Mutating a minibinder against a bacterial YbhB/YbcL protein

The target was a bacterial YbhB/YbcL family Raf kinase inhibitor-like protein.

Target sequence: MLVVAAQGLLIGALARADSDFRLTSPAFNPGAPIPTNFSCTAGDHSPALAWSGAPAGTKSFALIVEDPDAPMGTFVHWVVFNLPAGASGIATDAPKTPRLADGATQGSNGMGAIGYKGPCPPPGKTHHYHFELFALDTTLEVPPAVDAASLRAAMQNHVKASAELVGTFER

Starting minibinder: MKEKKDILEELKDFLDQMMEYMKDFLKEMKKEEGHEGPSEEEEERMRFFMQMMMEYLQKFLRRIERRQ

The predicted pose of the binder on its target:
């Protein structure tokens, strides 16, 4: 009796936490194509993002956008960190600067540049772009232009929750 | 042989993707050049891009090796 009740409570708590933290974009539905405006063919404008349901104790957010379908392995499209604890989104077309107006910092993408790099697969190839949002229990003291691998190392043991939005692109 | 054919298709996919990165890099460098010629920043970006291309090639080769 007591063991079953304890297991049920724990399972319920974990499931509720995972289902509450959500990442969306007004630009595309989960699993749907990312509009061409946000691709390498139209100037690499970042899509707007929105999120809700961050766990209590969140002190900052980090975002990593990656294409795991690239033939050489995962390509990093966007790195953002130290998004404020009160943030619930990122506006369309974030400037390609080390600092954003809300105090967030941008790292280096897979091309070695600051900010968002849009989908750029060869014609006739569909790739999946994973927008991974992390709720952290701290702010991070790393320099601007940090790469995704170094950011993930800095986040280790600080991630309270994560959410994912996947979009596709083919030209 | 099927394994040989799969590797050739993967090589083609890799080269197609690297070509897209190259085209995009050259377009971005063209926008920045203007009338000034290569700056120290532009030279550093070129060096990083070449290193990145080499690293992507090495990652690709390791993936092909693991399929053995």
């Amino acid at each position: 009796m007591l063991v079953v009740a304890a297991q049920g409570l724990l399972i319920g708590a974990l499931a509720r936490a995972d289902s509450d933290f959500r990442l969306t974009s007004p630009a595309f539905n989960p699993g749907a194509p990312i509009p061409t405006n946000f691709s390498c063919t139209a100037g690499d404008h970042s899509p707007a993002l929105a999120w809700s349901g961050a766990p209590a104790g969140t002190k900052s957010f980090a975002l990593i956008v990656e294409d795991p379908d690239a033939p050489m392995g995962t390509f990093v499209h966007w790195v953002v960190f130290n998004l404020p604890a009160g943030a619930s989104g990122i506006a369309t077309d974030a400037p390609k600067t080390p600092r954003l107006a809300d105090g967030a910092t941008q790292g280096s993408n897979g091309m070695g540049a600051i900010g968002y790099k849009g989908p750029c697969p060869p014609p006739g190839k569909t790739h999946h772009y994973h927008f991974e949002l992390f709720a952290l229990d701290t702010t991070l003291e790393v320099p601007p232009a940090v790469d995704a691998a170094s950011l993930r190392a800095a986040m280790q043991n600080h991630v309270k929750a994560s959410a994912e939005l996947v979009g596709t692109f083919e030209r | 042989m099927k394994e040989k054919k799969d590797i050739l298709e993967e090589l083609k996919d890799f080269l197609d993707q690297m070509m897209e990165y190259m085209k995009d890099f050259l377009k971005e460098m063209k926008k920045e050049e203007g009338h000034e010629g290569p700056s120290e920043e532009e030279e550093e970006r070129m060096r990083f891009f070449m290193q990145m291309m080499m690293e992507y090639l090495q990652k690709f080769l390791r993936r092909i090796e693991r399929r053995q």

All structures here were modeled, so every effect on binding is a prediction rather than a measurement.

The first mutant was M52A+R67E, both in the binder's second helix. M52 had rested against the target's M111, while R67 had no lasting contact. The pair brought a predicted gain and became the running best. A52 only grazed target G110 and M111, but binder R45 now reached A113 and hydrogen-bonded to the M111 backbone. The smaller side chain may have let the helix settle differently, though neither mutation was tested alone.

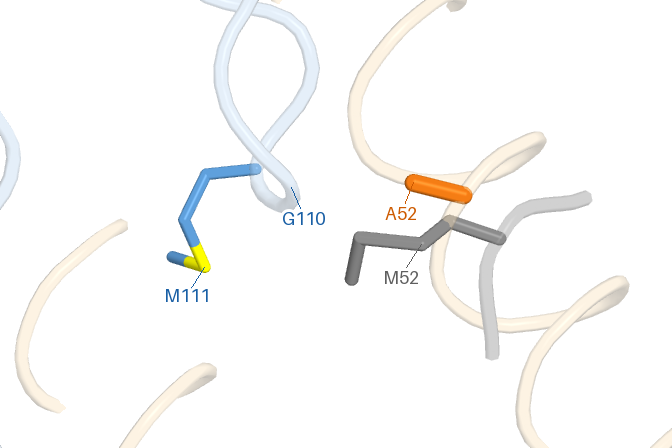
M52A near target G110 and M111, with the old side chain in gray, the new one in orange and target residues in blue. In every panel, a dashed line is a polar contact in that particular model; the text counts only contacts that most of the models share.

F48R, on the same helix, replaced a ring that only brushed target G112. It came out ahead in the prediction and was kept. The arginine hydrogen-bonded to the G112 backbone. Glycine leaves its backbone accessible, so a polar side chain probably suited this spot better than a purely hydrophobic one.

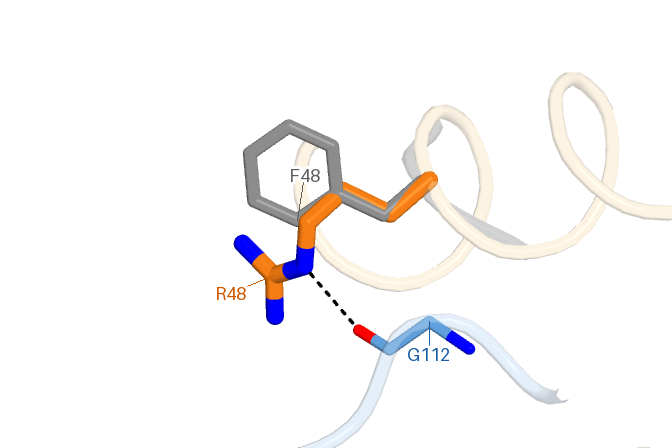
F48R beside target G112.

Y21F+F25M moved to the first helix, where Y21 lay against target M72, F75 and M111, and F25 just reached M111. The predicted loss was large. F21 kept the tyrosine's partners, and M25 had none. These contacts do little to explain so steep a drop.

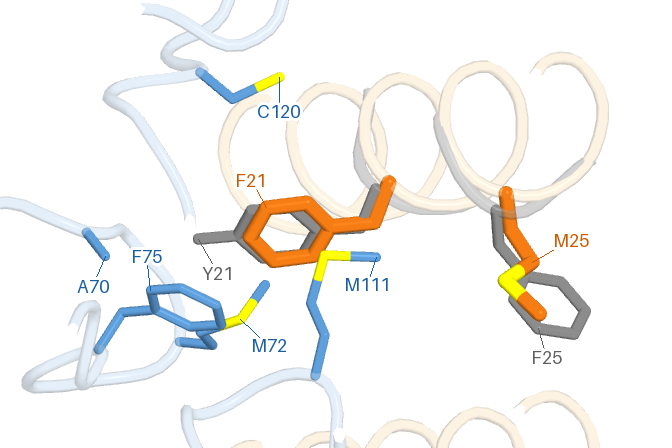
Y21F+F25M with target A70, M72, F75, M111 and C120.

D13Q+Y56R altered both helices. D13 had touched target P71 and formed a salt bridge with K125, while Y56 had met M72, F75 and G110 and hydrogen-bonded to the G110 backbone. This mutant fell far behind in the prediction, and the model could not place it reliably. Removing a charge pair and putting a charge beside hydrophobic residues were both plausible causes.

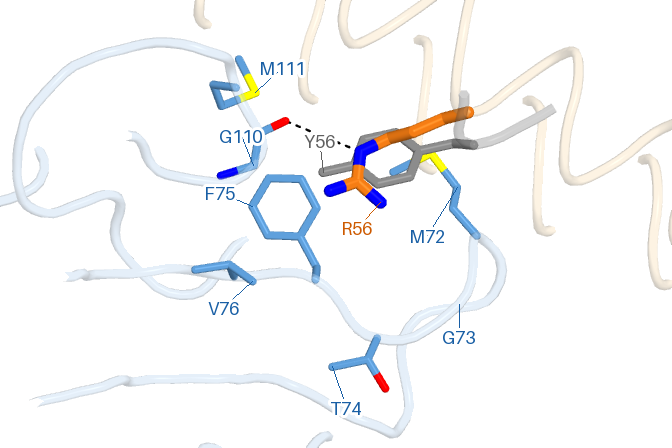
Y56R among target M72, F75, G110 and M111.

A52L+Y56Q changed that tyrosine again, along with the alanine skimming target G110 and M111. A large predicted loss followed, with no dependable bound structure. Leucine may have crowded the target loop, or glutamine may have been a poor fit for the tyrosine's site.

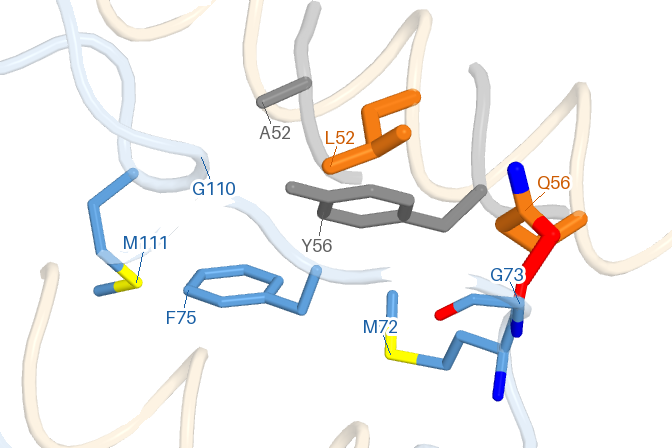
A52L+Y56Q near target M72, F75, G110 and M111.

Q17F+Y21L changed neighboring turns of the first helix. Q17 had contacted target P71, M72 and P122 and hydrogen-bonded to the C120 backbone, and Y21 still covered M72, F75 and M111. The mutant came out ahead in the prediction and became the running best. F17 gave up the hydrogen bond but spread across A70, P71, M72, F75 and P122, while L21 held F75 and M111. A ring likely suited this hydrophobic patch, with the smaller leucine perhaps making room for it.

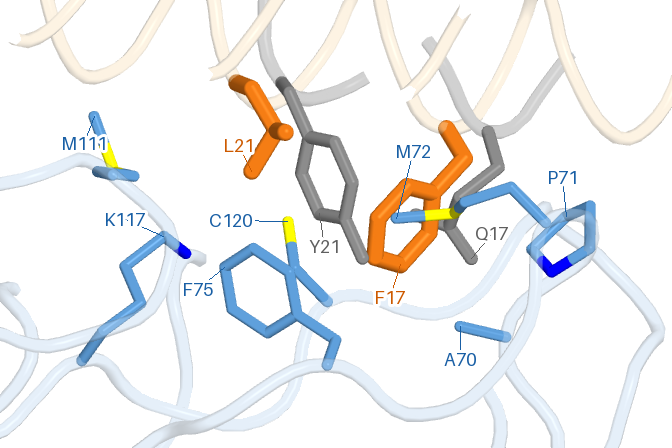
Q17F+Y21L against target A70, P71, M72, F75 and M111.

In E10L+E20H+Y56N, E10 had lacked a steady partner, E20 had touched target C120 and formed a salt bridge with R171, and Y56 was the tyrosine bonded to G110. Together they gave a predicted gain, and all three were carried forward. L10 reached P71, H20 hydrogen-bonded to R171, and binder D16 took up a salt bridge to that arginine. N56 let go of F75 but kept M72 and the G110 bond. Added hydrophobic contact with the polar links preserved may explain the result, but no single mutation could be credited.

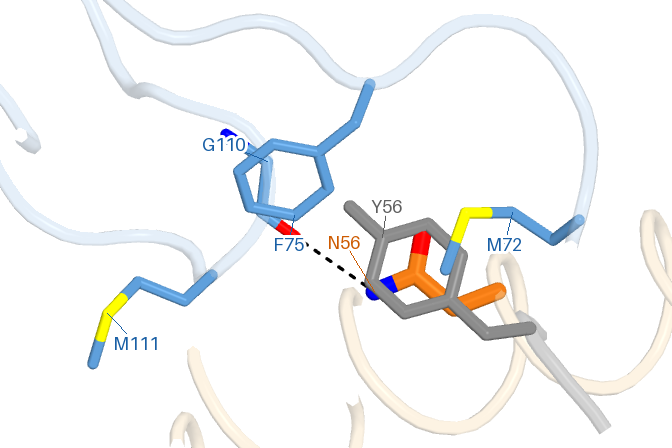
Y56N with target M72, F75, G110 and M111.

D24L+N56E came next. D24 had touched target M111 and paired with K117, although it also sat near the like-charged D44. N56 had been bonded to the G110 backbone. The prediction put this mutant far behind, with its placement uncertain. Leucine cannot form a salt bridge, and glutamate cannot donate a hydrogen bond as asparagine does, so either could have been responsible.

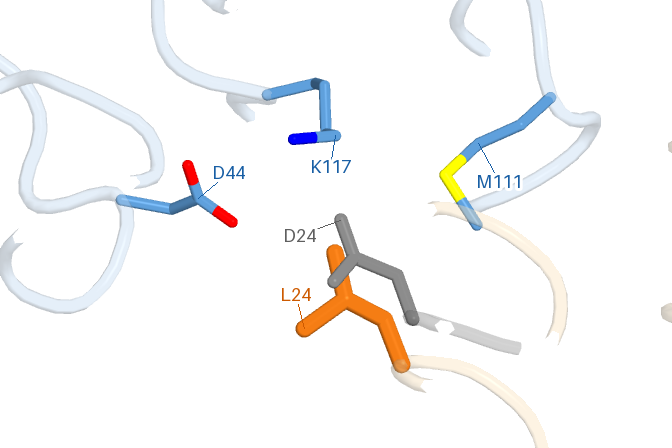
D24L near target D44, M111 and K117, with the mutant overlaid on the earlier design's pose.

F14H+F49L+K59E altered the binder's contacts with both target methionines. F14 had leaned on P71 and M72, F49 on M111, and K59 on M72 while bonding to the T74 backbone. The result was a large predicted loss and no trustworthy binding position. Weaker hydrophobic contact and the charge reversal may each have contributed.

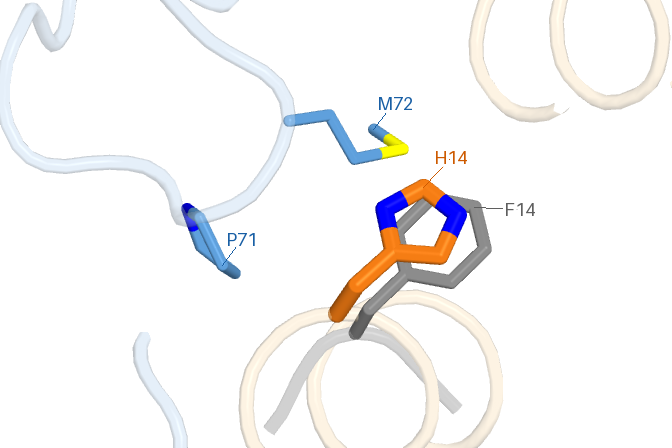
F14H beside target P71 and M72.

L21Q+F49N put amides in place of L21, which touched target F75 and M111, and F49, which touched M111. It too finished far behind in the prediction. Q21 lost F75, N49 hardly reached the loop around M111, and binder F17 slipped off A70 and P71. The surface around M111 probably needed hydrophobic cover.

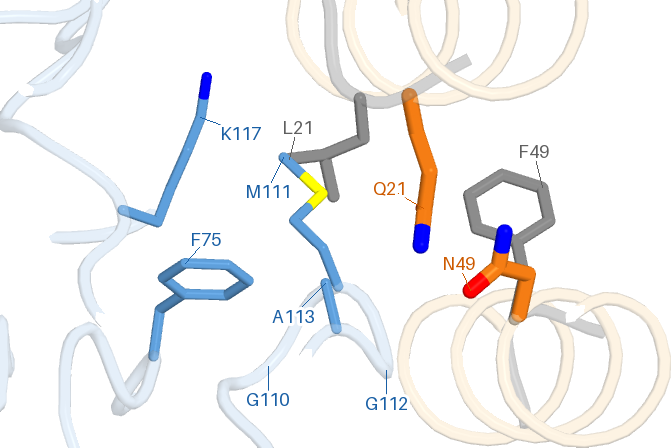
L21Q+F49N around target F75, M111, G112 and A113.

E9W+L10V+R48H replaced E9, paired with target K125; L10, resting on P71; and R48, which by now touched A145 as well as bonding to G112. The predicted loss was large. W9 and V10 found no stable partners, H48 only skimmed M111 and G112, and the salt bridge from binder D16 to R171 disappeared. The first helix seemed to have loosened its hold, though this mutant could not separate the causes.

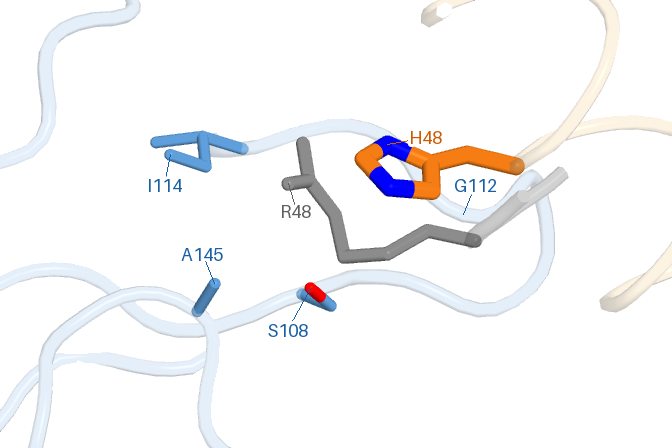
R48H near target S108, G112, I114 and A145.

R48H was then tried alone, on the same arginine at target G112 and A145. The prediction was essentially unchanged, and R48 stayed. H48 again made little contact, but binder R45 switched its backbone hydrogen bond from M111 to G112, perhaps compensating. The arginine's own bond thus looked dispensable, pointing to E9W and L10V as the likelier trouble in the previous mutant.

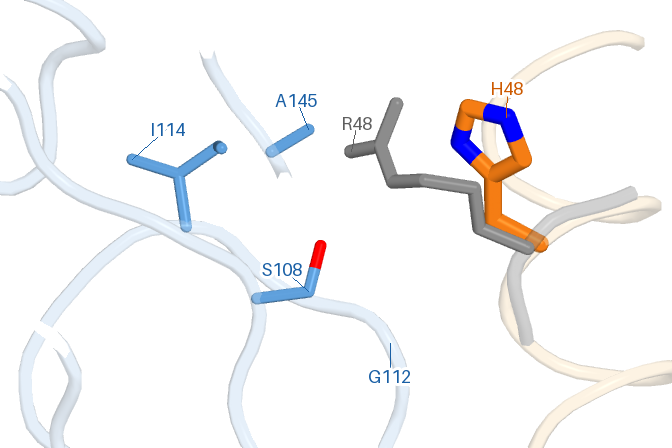
R48H with target S108, G112, I114 and A145.

L10W enlarged the leucine that lay on target P71. It came out behind in the prediction. The tryptophan made no sustained contact, and farther away binder D24 and R45 lost their links to M111. Leucine apparently fitted against the proline in a way that neither tryptophan nor the shorter valine matched.

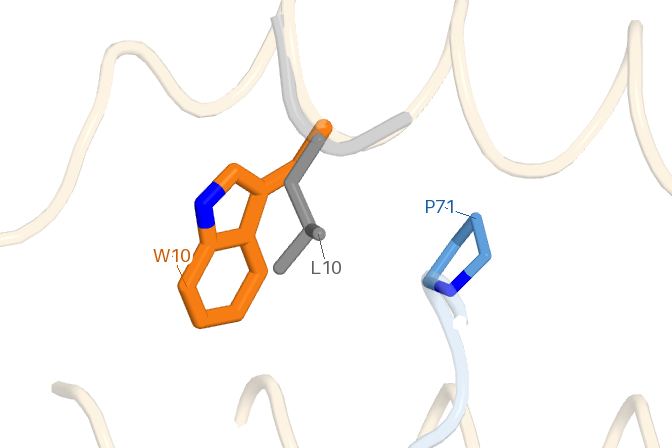
L10W beside target P71.

L21F+R63K changed the leucine on target F75 and M111, and an arginine bonded to the backbones of A70 and P71. This was a predicted loss. F21 kept its partners and added K117, while K63 touched M72 and kept the P71 bond but dropped the one to A70. Binder D24 and R45 again left M111. The larger ring may have shifted the fit, or lysine may have gripped the loop less well.

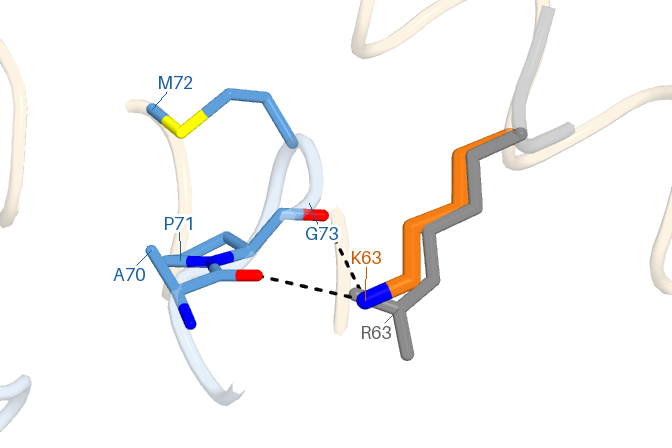
R63K near target A70, P71, M72 and G73.

A52E+F60W enlarged two second-helix residues, A52 against target M111 and F60 against M72. The mutant landed far behind in the prediction, without a convincing docked structure. A charge beside M111 or extra bulk at M72 could each have disrupted the interface.

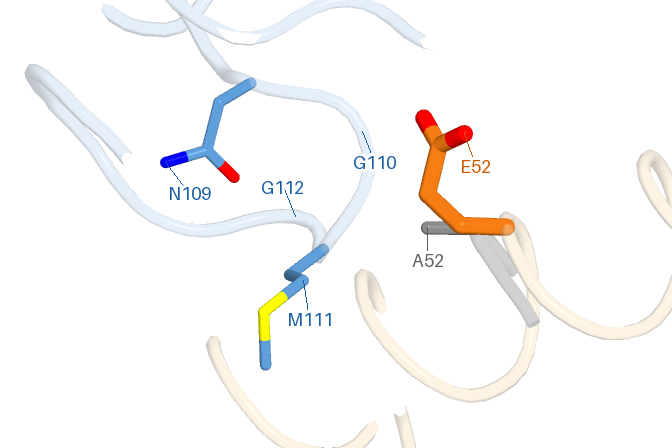
A52E beside target N109, G110, M111 and G112.

H20Y+A52L replaced the histidine that touched target C120 and bonded to R171, and the alanine at M111. A predicted loss resulted. Y20 contacted C40 and C120 but left R171. L52 still touched M111, yet binder R45 lost that loop and R48 lost A145. The missing R171 bond and added bulk at position 52 were both reasonable suspects.

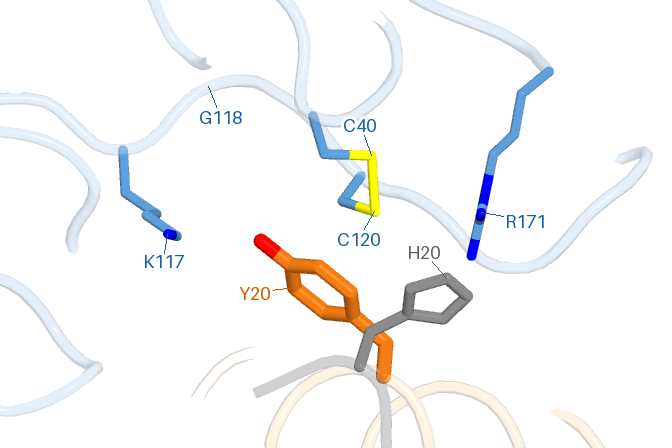
H20Y with target C40, C120 and R171.

L10D+D13K+F49H changed L10 at target P71, D13 at P71, P122 and K125, and F49 at M111. The predicted loss was large, and the binder's position could not be resolved. Lysine at 13 would probably repel K125, while the other mutations made hydrophobic contacts polar.

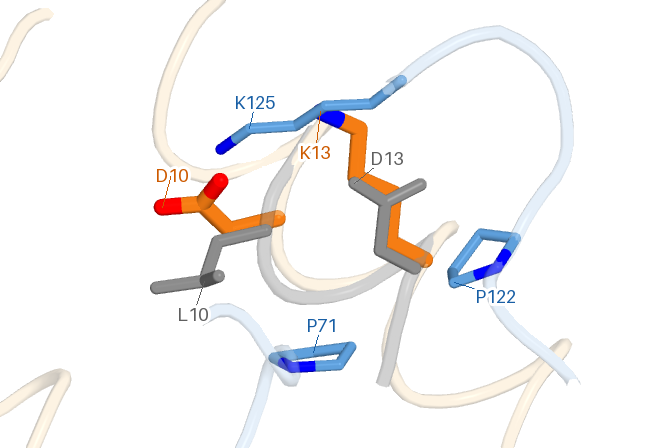
L10D+D13K near target P71, P122 and K125.

R48F+K59V restored the original phenylalanine in place of the arginine at target G112 and A145, and replaced the lysine that touched M72 and bonded to T74. It came out far behind in the prediction. F48 made only glancing contact, and V59 kept M72 without the T74 bond. This agreed with the earlier preference for arginine over phenylalanine, though K59V may have added to the cost.

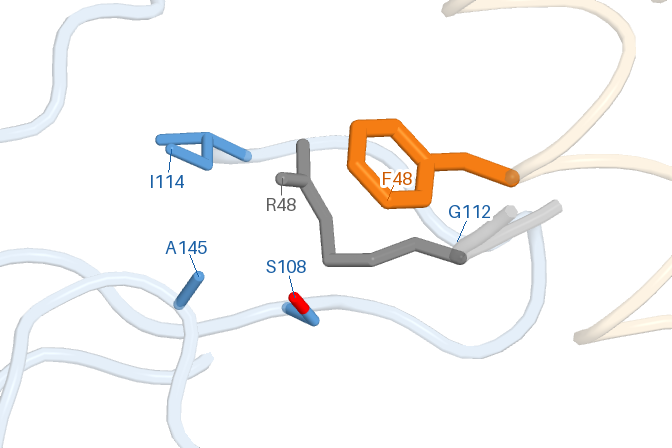
R48F near target S108, G112, I114 and A145.

A52S added a hydroxyl to the alanine against target M111. It came out about level in the prediction, so alanine stayed. S52 kept M111 and hydrogen-bonded to the G112 backbone. The bond may merely have offset the cost of taking the hydroxyl away from water.

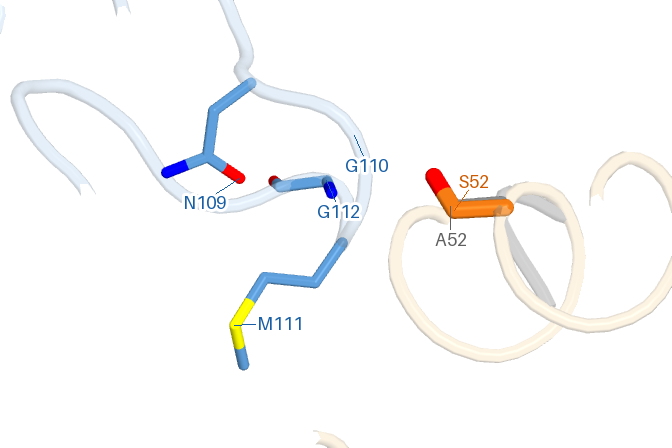
A52S with target G110, M111 and G112.

The best design overall was therefore the start plus E10L+Q17F+E20H+Y21L+F48R+M52A+Y56N+R67E. It showed a large predicted gain over the starting binder, with a confidently modeled interface.

Final sequence: MKEKKDILELLKDFLDFMMHLMKDFLKEMKKEEGHEGPSEEEEERMRRFMQAMMENLQKFLRRIEREQ

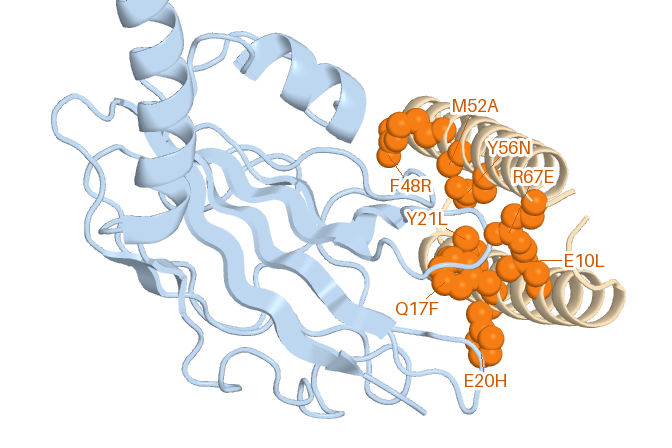
The final complex, with the target in pale blue, the binder in pale orange and side chains that differ from the start as orange spheres.

The predictions favored hydrophobic cover over the target's P71, M72, F75 and M111. On the binder, that meant leucine at 10 and 21 and phenylalanine at 14, 17, 49 and 60, with a small alanine or serine at 52. Around this patch they favored polar side chains that could reach loop backbone: N56 to target G110, K59 to T74, R63 to A70 and P71, and R45 to M111. Position 48 took arginine or histidine about equally well. Acidic residues at binder 9, 13, 16 and 24 met the target's K125, R171 and K117, with H20 also bonding to R171.

The predictions argued against tryptophan at binder 10 and phenylalanine at 48. Mutants that made the hydrophobic positions polar, enlarged 52 beyond serine, removed acidic partners of the target's lysines, or put arginine, glutamine or glutamate at 56 also fell behind. Those mutations came in combinations, so they are best read as warnings rather than individual verdicts.